Target: GAK system XXXCH domain-containing protein, from Bacteria (the sequence shown may be one domain of it).

Target sequence: MLESKKRMSQYYSDLKSALEKGKGDPETIFRDFEKASRDFLGETGKVPREVGDDFLKQVARVGAKIKAGDLAGAREEYGALKDRKKSCHNEYKD

Starting nanobody sequence, numbered sequentially along the chain: QVQLVESGGGLVQAGGSLTLSCVASGRNLYAYSMGWFRQAPGKEREFVAAITSVDGTTNYADSVKGRFTISRDDAKNTVYLQMNSLKPEETAVYYCAAAGTEIDSPPEEEYDYWGQGTQVTVSS

Folding the sequences together gives this model.
Amino acid sequence: MLESKKRMSQYYSDLKSALEKGKGDPETIFRDFEKASRDFLGETGKVPREVGDDFLKQVARVGAKIKAGDLAGAREEYGALKDRKKSCHNEYKD
Amino acid sequence: QVQLVESGGGLVQAGGSLTLSCVASGRNLYAYSMGWFRQAPGKEREFVAAITSVDGTTNYADSVKGRFTISRDDAKNTVYLQMNSLKPEETAVYYCAAAGTEIDSPPEEEYDYWGQGTQVTVSS
């Protein structure tokens, strides 16, 4: 398993805790999640371009809500990430 | 790992133009925000231009705004810097860099991957 995939999954979970339970700083955790996600997409080569693009657009929506301080909106956009993250990780498998 | 290779540098007279290219191998550049930096001898490296991955938003240092254009062609895994109306003070090594976050005006420390640089020399 790529190290970036492991980091992506960990920060995804940390971000959920920050948005739903107030655990940690959502802006810092989001930045780490985004870095891990982009490294995974850059490294793997196996995720179809359109799947990766769609995922990154959704990540940007979450980031925009967090930057605006709209945590309720961030939780909604975070909810939309789940299936997209699964699609990226499933496409990594042979 | 990302390997970034710059090209297109050289000697040009003041008022001239150059196009720099940055080609990535082994990685999908579409996943990254891309930037150009430059460093003159004895000076600190400075930001020149950046382009985001999500919507292609560009940002420029004030000193180059209106004269330089950054663009990307993700199908060719390449980023470009078109430099027009070059001035002698723009003599420097120009570096391509990739960032793992969406950055519109980057602190240099947010860029994780760097090329080796290409020399641009602008004679007066």
């Amino acid at each position: 398993m790529l190290e970036s995939k492991k980091r992506m999954s960990q920060y995804y979970s940390d971000l959920k805790s920050a948005l739903e339970k107030g655990k940690g700083d959502p802006e810092t955790i989001f930045r780490d999640f985004e870095k891990a996600s982009r490294d995974f997409l850059g490294e793997t080569g196996k995720v179809p371009r359109e799947v990766g693009d769609d995922f990154l657009k959704q990540v940007a929506r979450v980031g925009a809500k967090i930057k605006a301080g709209d945590l309720a909106g961030a939780r909604e956009e975070y909810g939309a990430l789940k299936d997209r993250k699964k699609s990226c990780h499933n496409e990594y498998k042979d | 790992q990302v390997q970034l290779v710059e090209s297109g540098g050289g000697l040009v007279q003041a008022g001239g133009s150059l196009t720099l290219s940055c080609v990535a191998s082994g990685r999908n550049l579409y996943a990254y925000s891309m930037g150009w930096f430059r460093q003159a001898p004895g000076k600190e490296r400075e930001f020149v231009a950046a382009i985001t991955s999500v919507d292609g938003t560009t940002n420029y240092a004030d000193s180059v705004k209106g004269r330089f254009t950054i663009s990307r062609d993700d199908a060719k895994n390449t980023v470009y810097l078109q430099m027009n109306s070059l001035k002698p003070e723009e003599t420097a090594v120009y570096y391509c860099a990739a960032a793992g976050t969406e950055i519109d005006s980057p602190p240099e420390e947010e860029y994780d991957y760097w090329g080796q640089g290409t020399q641009v020399t602008v004679s007066s």

Structures and outcomes alike were computed rather than measured: each edit was judged from a modelled complex and from how well its interface rated.

Trial 1 made the edit Tyr32→Ala. For the Tyr32→Ala variant, predicted affinity for the target relative to the working design, here the starting nanobody, fell. Tyr32 sits in CDR1, the first of the nanobody's three variable loops. In the model it packed on target residues Arg38 and Gly42 and hydrogen-bonded to target Asp39. Ala32 was not placed with confidence, so its own contacts can't be read. The likely reason is that alanine has neither the aromatic ring nor the hydroxyl that made those contacts. Tyr32 stayed.

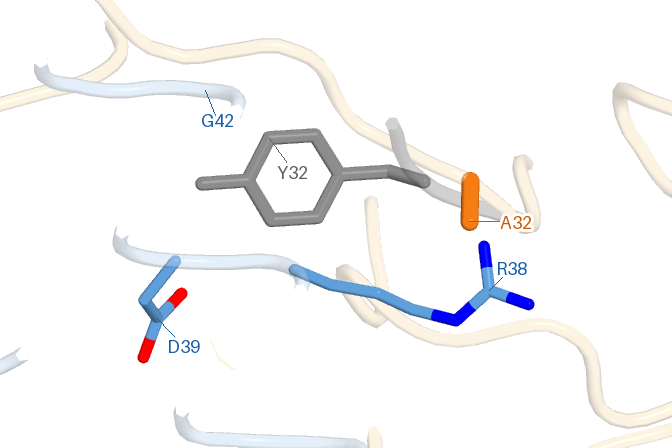
Close-up of Tyr32→Ala, with the old side chain in gray, the new one in orange and target residues Arg38, Asp39 and Gly42 in blue. In every panel, a dashed line is a polar contact in that particular model; the text follows the consensus of the predictions, so the two can differ.

Trial 2 made the edit Tyr30→Ser, also in CDR1. Under Tyr30→Ser, predicted binding to the target was far worse. Tyr30 had packed on target Arg49, at the start of the target's second contacted helix. The model gave no trustworthy position for Ser30. Serine is small and has no ring, so it probably could not cover the long arginine side chain as tyrosine had. The working design kept Tyr30.

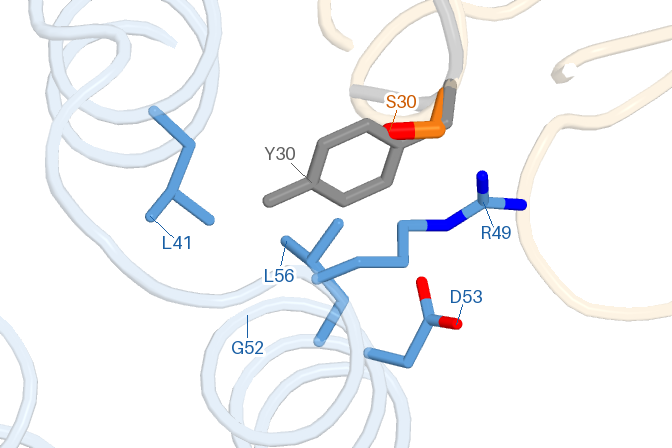
Close-up of Tyr30→Ser, with target residues Leu41, Arg49, Gly52, Asp53 and Leu56 drawn.

Trial 3 made the edit Ser53→Gly, in CDR2, the second variable loop. Relative to the working design, Ser53→Gly greatly weakened the predicted association with the target. Ser53 had hydrogen-bonded to target Arg38. The replacement was again modelled without confidence. Glycine has no side chain with which to make that bond, which plausibly accounts for at least part of the loss. Ser53 was retained.

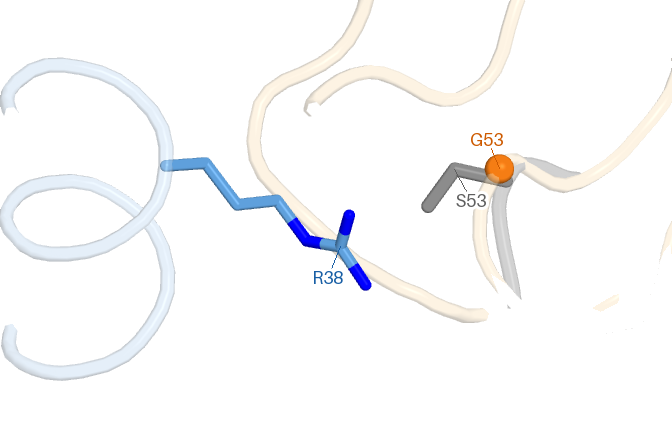
Close-up of Ser53→Gly, with target residue Arg38 drawn.

Trial 4 made two edits together, Asn28→Gln in CDR1 and Thr101→Tyr in CDR3, the third variable loop. For predicted binding to the target, the pair was highly beneficial. Residue 28 kept its backbone-to-backbone hydrogen bond with target Gly42 and its packing there, while the Gln28 side chain added hydrogen bonds to the backbone of target Leu41 and Thr44. At 101, threonine had packed only on target Glu34; Tyr101 packed on Arg31, Glu34 and Lys35. Binder Asp74 also gained packing on target Arg49, and binder Tyr113 a hydrogen bond to target Lys35. Both new side chains are larger and probably reached further, but the trial cannot divide the credit between them. Gln28 and Tyr101 entered the working design.

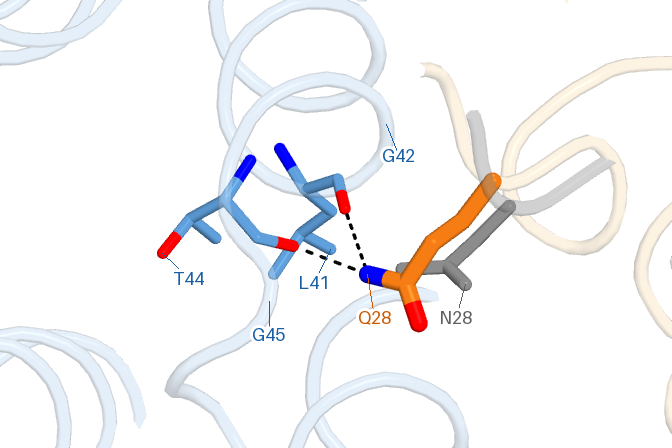
Close-up of Asn28→Gln, with target residues Leu41, Gly42, Thr44 and Gly45 drawn.

Trial 5 made two edits, Ser53→Thr in CDR2 and Asp112→Glu in CDR3. Entry for Ser53→Thr with Asp112→Glu: relative to the working design, predicted binding deteriorated sharply. Ser53 had its hydrogen bond to target Arg38, and Asp112 had packed on target Lys35. Neither replacement was placed reliably. Each edit keeps the general chemistry of its residue and adds bulk, so a poor fit is possible at either site, but the result doesn't show which edit did the damage. Ser53 and Asp112 both stayed.

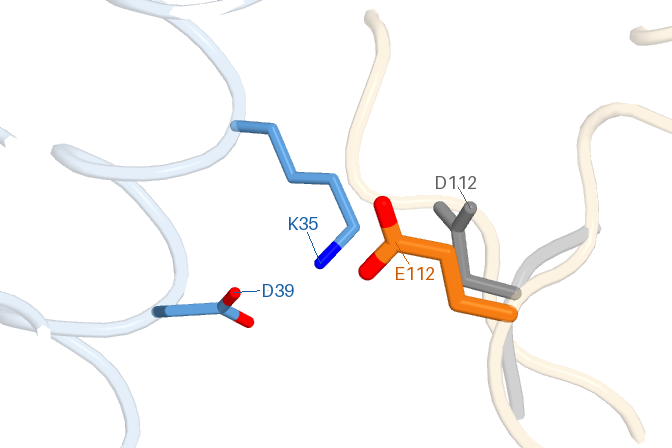
Close-up of Asp112→Glu, with target residues Lys35 and Asp39 drawn.

Trial 6 made two edits in CDR1, Tyr30→Phe and Tyr32→Ser. For the variant carrying both, predicted affinity for the target relative to the working design fell steeply. Tyr30 had packed on target Arg49 and Gly52; Tyr32 had packed on Arg38 and Gly42 and hydrogen-bonded to Asp39. The model was unsure of both new residues. Phe30 keeps an aromatic ring and Ser32 does not, so the loss at 32 may have mattered more, though the trial cannot separate them. Both tyrosines were kept.

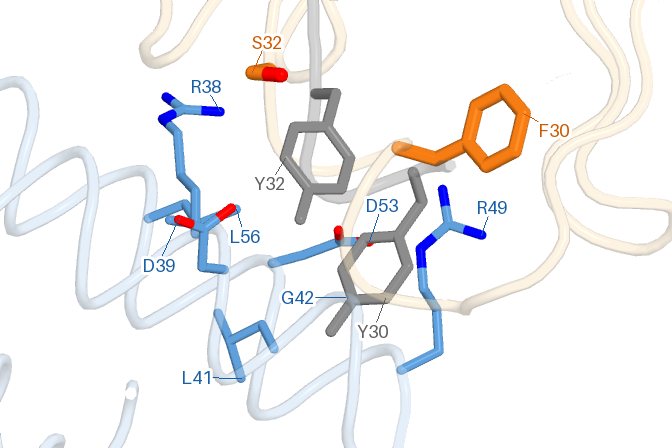
Close-up of Tyr30→Phe and Tyr32→Ser, with target residues Arg38, Asp39, Leu41, Gly42, Arg49, Asp53 and Leu56 drawn.

Trial 7 made the edit Glu102→Tyr, in CDR3. Under Glu102→Tyr, predicted binding to the target was far worse. Glu102 had formed a salt bridge with target Arg38, while its backbone hydrogen-bonded to target Glu34. Tyr102 kept the backbone bond and packed on Arg38 and Ala60, but it could not form the salt bridge. In CDR1, Arg27 and Gln28 gained hydrogen bonds to the target's backbone, at Asp39 and Glu43 respectively, while Arg27 and Tyr32 lost packing on Gly42. Losing the negative charge opposite Arg38 is the simplest explanation. Glu102 stayed.

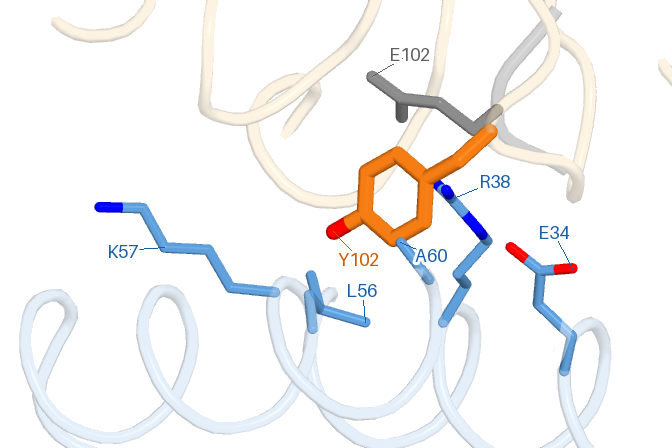
Close-up of Glu102→Tyr, with target residues Glu34, Arg38, Leu56, Lys57 and Ala60 drawn.

Trial 8 made the edit Glu102→Ala at the same position. Relative to the working design, Glu102→Ala greatly weakened the predicted association with the target. The backbone hydrogen bond to target Glu34 survived once more, and the salt bridge with Arg38 was gone. Binder Arg27 also lost its salt bridge with target Asp39. Alanine is small and tyrosine large, yet both did badly, which suggests that the missing charge mattered more than size. Glu102 was retained.

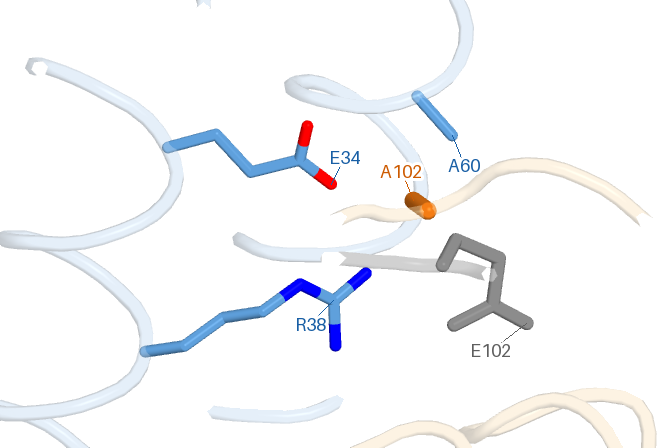
Close-up of Glu102→Ala, with target residues Glu34, Arg38 and Ala60 drawn.

Trial 9 made the edit Gln28→Arg, in CDR1. For predicted binding to the target, Gln28→Arg was beneficial. Gln28 had hydrogen-bonded through its side chain to the backbone of target Leu41 and Thr44. Arg28 kept both bonds and added one to the backbone of Val47, and the backbone-to-backbone bond with Gly42 remained. Packing on Gly42 by residues 28 and 32 was lost. Arginine is longer and can form several hydrogen bonds at once, which probably helped it span this turn of the target. Arg28 joined the working design.

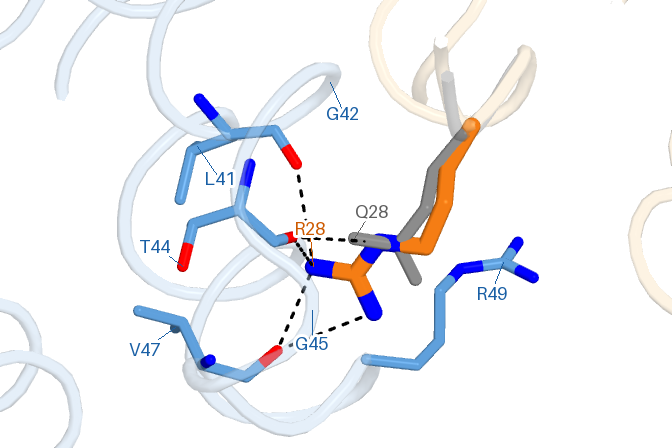
Close-up of Gln28→Arg, with target residues Leu41, Gly42, Thr44, Gly45, Val47 and Arg49 drawn.

Trial 10 made the edit Tyr32→Asp. Entry for Tyr32→Asp: relative to the working design, predicted binding deteriorated markedly. Tyr32 had packed on target Arg38 and hydrogen-bonded to target Asp39. Asp32 had no dependable modelled position. Aspartate lacks the ring and would bring a second negative charge towards Asp39, where repulsion is a likely penalty. Tyr32 stayed.

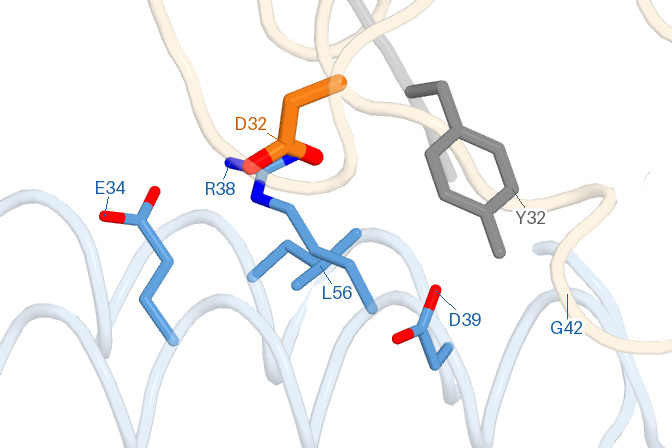
Close-up of Tyr32→Asp, with target residues Glu34, Arg38, Asp39, Gly42 and Leu56 drawn.

Trial 11 made the edit Ser53→Gly again, now with Gln28 replaced by Arg28 and Thr101 by Tyr101. For the Ser53→Gly variant, predicted affinity for the target relative to the working design fell a long way. The hydrogen bond from Ser53 to target Arg38 disappeared, and Gly53 held no lasting contact with the target. As before, the absence of a side chain is the probable cause. Ser53 was kept.

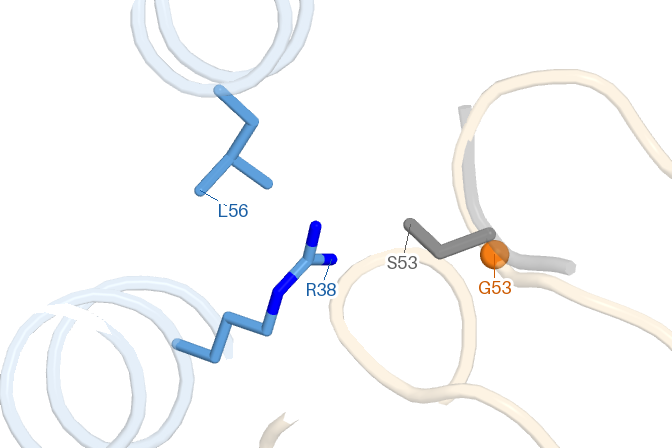
Close-up of Ser53→Gly, with target residues Arg38 and Leu56 drawn.

Trial 12 made the edit Arg28→Asn, restoring the starting residue at that position. Under Arg28→Asn, predicted binding to the target was worse. Asn28 kept side-chain hydrogen bonds to the backbone of target Leu41 and Thr44 but lost the one to Val47. Packing on Gly42 returned, from both Asn28 and Tyr32, without making up the difference. Asparagine's shorter side chain probably limited its reach. Arg28 remained.

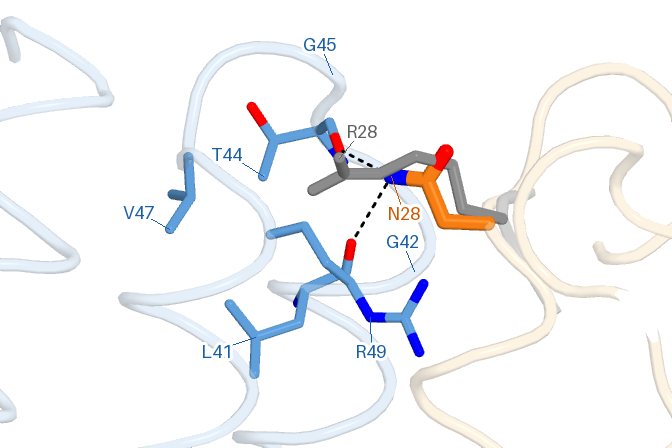
Close-up of Arg28→Asn, with target residues Leu41, Gly42, Thr44, Gly45, Val47 and Arg49 drawn.

Trial 13 made the edit Gly100→Pro, in CDR3. Relative to the working design, Gly100→Pro strengthened the predicted association with the target. Gly100 had made only faint contact with target Glu34, Lys35 and Arg38, whereas Pro100 packed on Lys35. Nearby, binder Asp112 exchanged its packing on Lys35 for a salt bridge with it. Proline offers more surface than glycine and stiffens the backbone, either of which may have helped. Pro100 was carried forward.

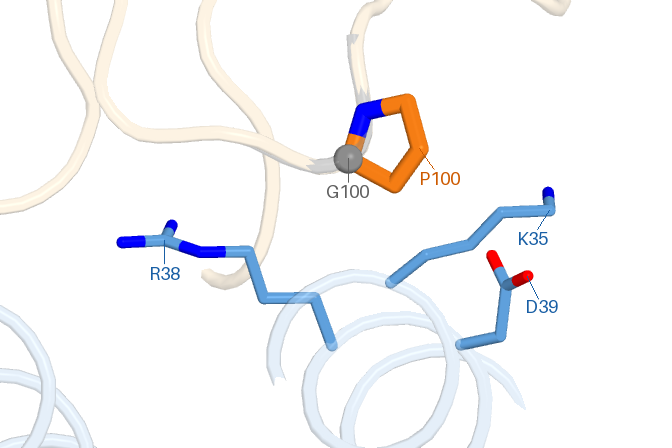
Close-up of Gly100→Pro, with target residues Lys35, Arg38 and Asp39 drawn.

Trial 14 made two edits, Arg28→Val in CDR1 and Pro100→Ile in CDR3. For predicted binding to the target, the combination was very harmful. Arg28 had supplied the hydrogen bonds to the backbone of target Leu41, Thr44 and Val47, and Pro100 the packing on Lys35. Neither new residue was modelled confidently. Valine's side chain cannot hydrogen-bond, a likely contributor, but the share due to Ile100 is unknown. Arg28 and Pro100 stayed.

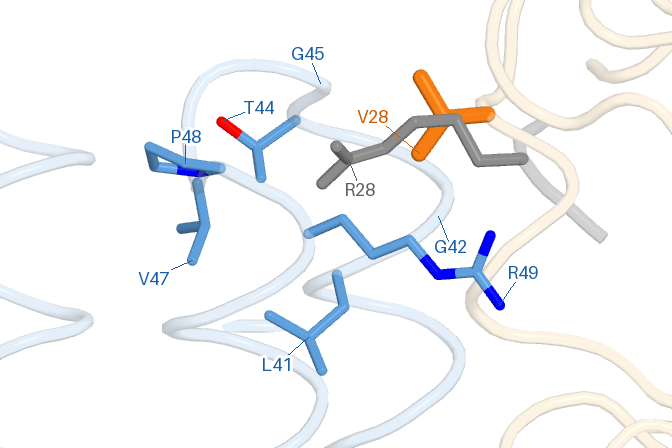
Close-up of Arg28→Val, with target residues Leu41, Gly42, Thr44, Gly45, Val47, Pro48 and Arg49 drawn.

Trial 15 made two edits in CDR1, Arg27→Leu and Tyr30→Ser. Entry for Arg27→Leu with Tyr30→Ser: relative to the working design, predicted binding deteriorated severely. Arg27 had formed salt bridges with target Asp39 and Glu43 and packed on Gly42 and Glu43; Leu27 made only light contact with the last two. Tyr30 had packed on Arg49, Gly52 and Leu56, and Ser30 merely grazed Arg49. Serine had also done badly alone at 30, so losing the ring probably contributed; the effect of Leu27 remains unresolved. Arg27 and Tyr30 were retained.

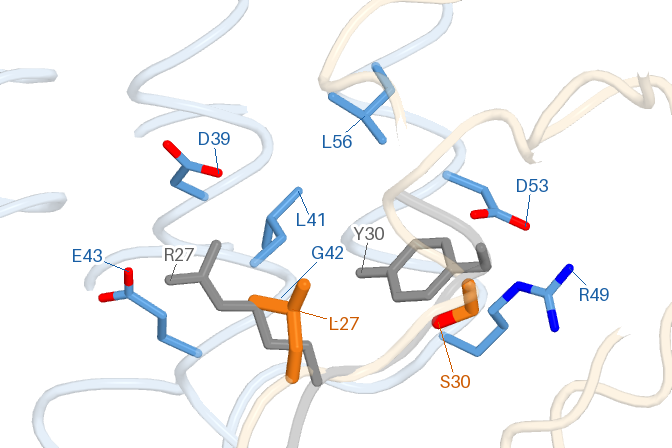
Close-up of Arg27→Leu and Tyr30→Ser, with target residues Asp39, Leu41, Gly42, Glu43, Arg49, Asp53 and Leu56 drawn.

Trial 16 made the edit Pro100→Ser. For the Pro100→Ser variant, predicted affinity for the target relative to the working design fell. The contacts alone don't explain this: Ser100 still packed on target Lys35 and even gained a hydrogen bond to Asp39. Serine leaves the loop more flexible than proline does, which may be the cost. Pro100 stayed.

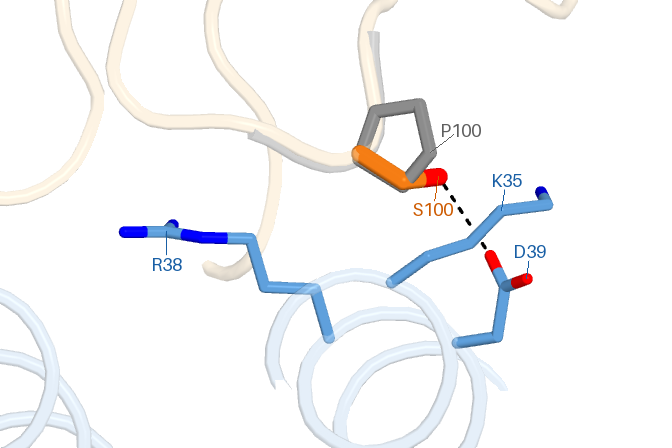
Close-up of Pro100→Ser, with target residues Lys35, Arg38 and Asp39 drawn.

Trial 17 made the edit Arg28→Asn once more, this time with Pro100 in place. Under Arg28→Asn, predicted binding to the target was again worse. Asn28 kept the backbone-to-backbone bond with target Gly42 and packed there, but its side chain bonded only to the backbone of Thr44, losing Leu41 and Val47. Shorter reach is again the likely reason. Arg28 was kept.

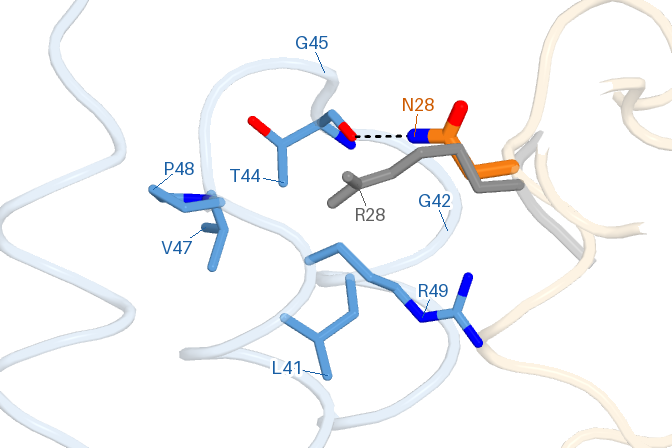
Close-up of Arg28→Asn, with target residues Leu41, Gly42, Thr44, Gly45, Val47, Pro48 and Arg49 drawn.

Trial 18 made the edit Arg27→Ile. Relative to the working design, Arg27→Ile strengthened the predicted association with the target. The contact list would not have suggested it: the salt bridges with target Asp39 and Glu43 vanished, leaving Ile27 packed on Gly42. Binder Tyr113 lost its hydrogen bond to Asp39, and binder Asp112 now lay close to that like-charged residue. Tyr30 did gain packing on target Asp53. Possibly an uncharged side chain suits the spot because it need not shed bound water. Ile27 entered the working design.

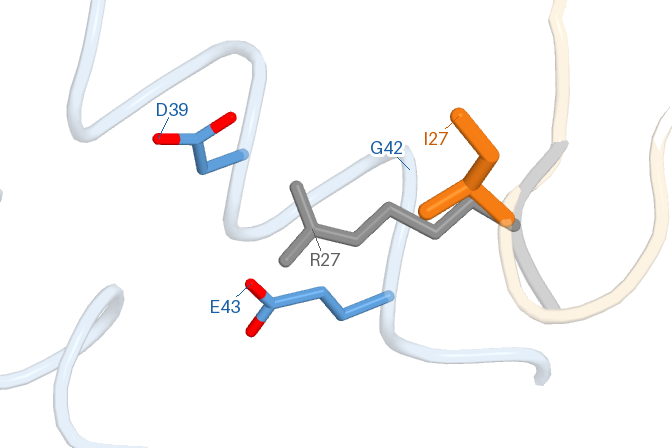
Close-up of Arg27→Ile, with target residues Asp39, Gly42 and Glu43 drawn.

Trial 19 made the edit Ser53→Tyr. For predicted binding to the target, Ser53→Tyr was very harmful. Tyr53 made contacts of its own, a hydrogen bond to target Asp53 and packing on Asp53 and Leu56, but the bond to Arg38 was lost. Binder Tyr30 also lost its packing on target Gly52 and Asp53. The bulky ring probably crowded a site that suits a small residue. Ser53 stayed.

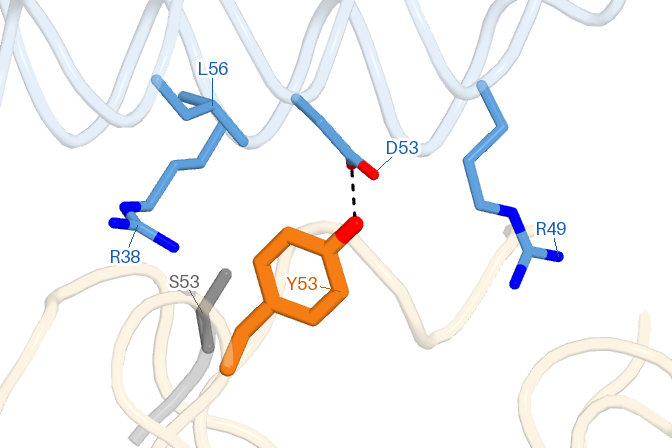
Close-up of Ser53→Tyr, with target residues Arg38, Arg49, Asp53 and Leu56 drawn.

The best design overall was therefore the one reached in trial 18. It differs from the starting nanobody by Arg27→Ile, Asn28→Arg, Gly100→Pro and Thr101→Tyr, and its predicted binding is far better.

Final sequence: QVQLVESGGGLVQAGGSLTLSCVASGIRLYAYSMGWFRQAPGKEREFVAAITSVDGTTNYADSVKGRFTISRDDAKNTVYLQMNSLKPEETAVYYCAAAPYEIDSPPEEEYDYWGQGTQVTVSS

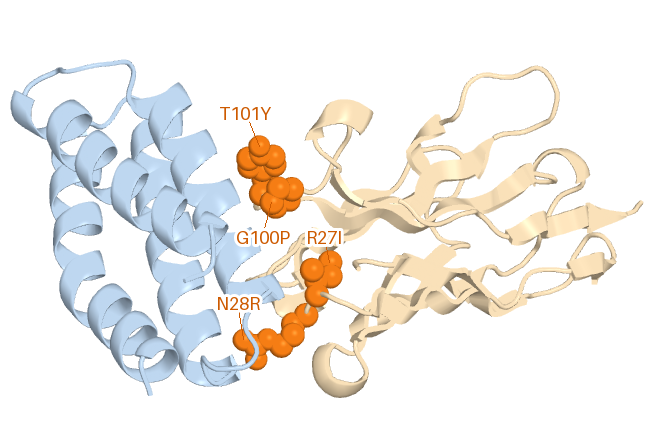
The whole final complex, with the target in pale blue, the binder in pale orange and the side chains that differ from the start as orange spheres.

For this target, the predictions favor a binder whose CDR1 grips the end of the first contacted helix and the turn after it. Position 28 wants a long side chain that can hydrogen-bond to exposed backbone: arginine rated above glutamine and asparagine. Position 32 wants tyrosine, near Arg38 and Asp39; alanine and aspartate both rated lower, and a negative charge there looks especially unwise. Position 30 wants an aromatic ring over Arg49. Serine failed there alone, while phenylalanine was tried only alongside a change at 32 and remains open. At 27, isoleucine rated above arginine, so salt bridges in a model are no guarantee of a gain.

In CDR2, position 53 wants a small side chain that can hydrogen-bond to Arg38. Glycine offers too little and tyrosine appears too large; threonine was tested only in company. In CDR3, position 102 wants a negative charge facing Arg38, since neither alanine nor tyrosine could replace glutamate. Position 100 favors proline against Lys35 over glycine or serine. Tyrosine at 101, spread over Arg31, Glu34 and Lys35, looks promising, but it arrived together with Gln28 and its own share is unproven. Asp112 pairs with Lys35 in the final model, and lengthening it to glutamate was tried only together with Thr53, so that question is open too.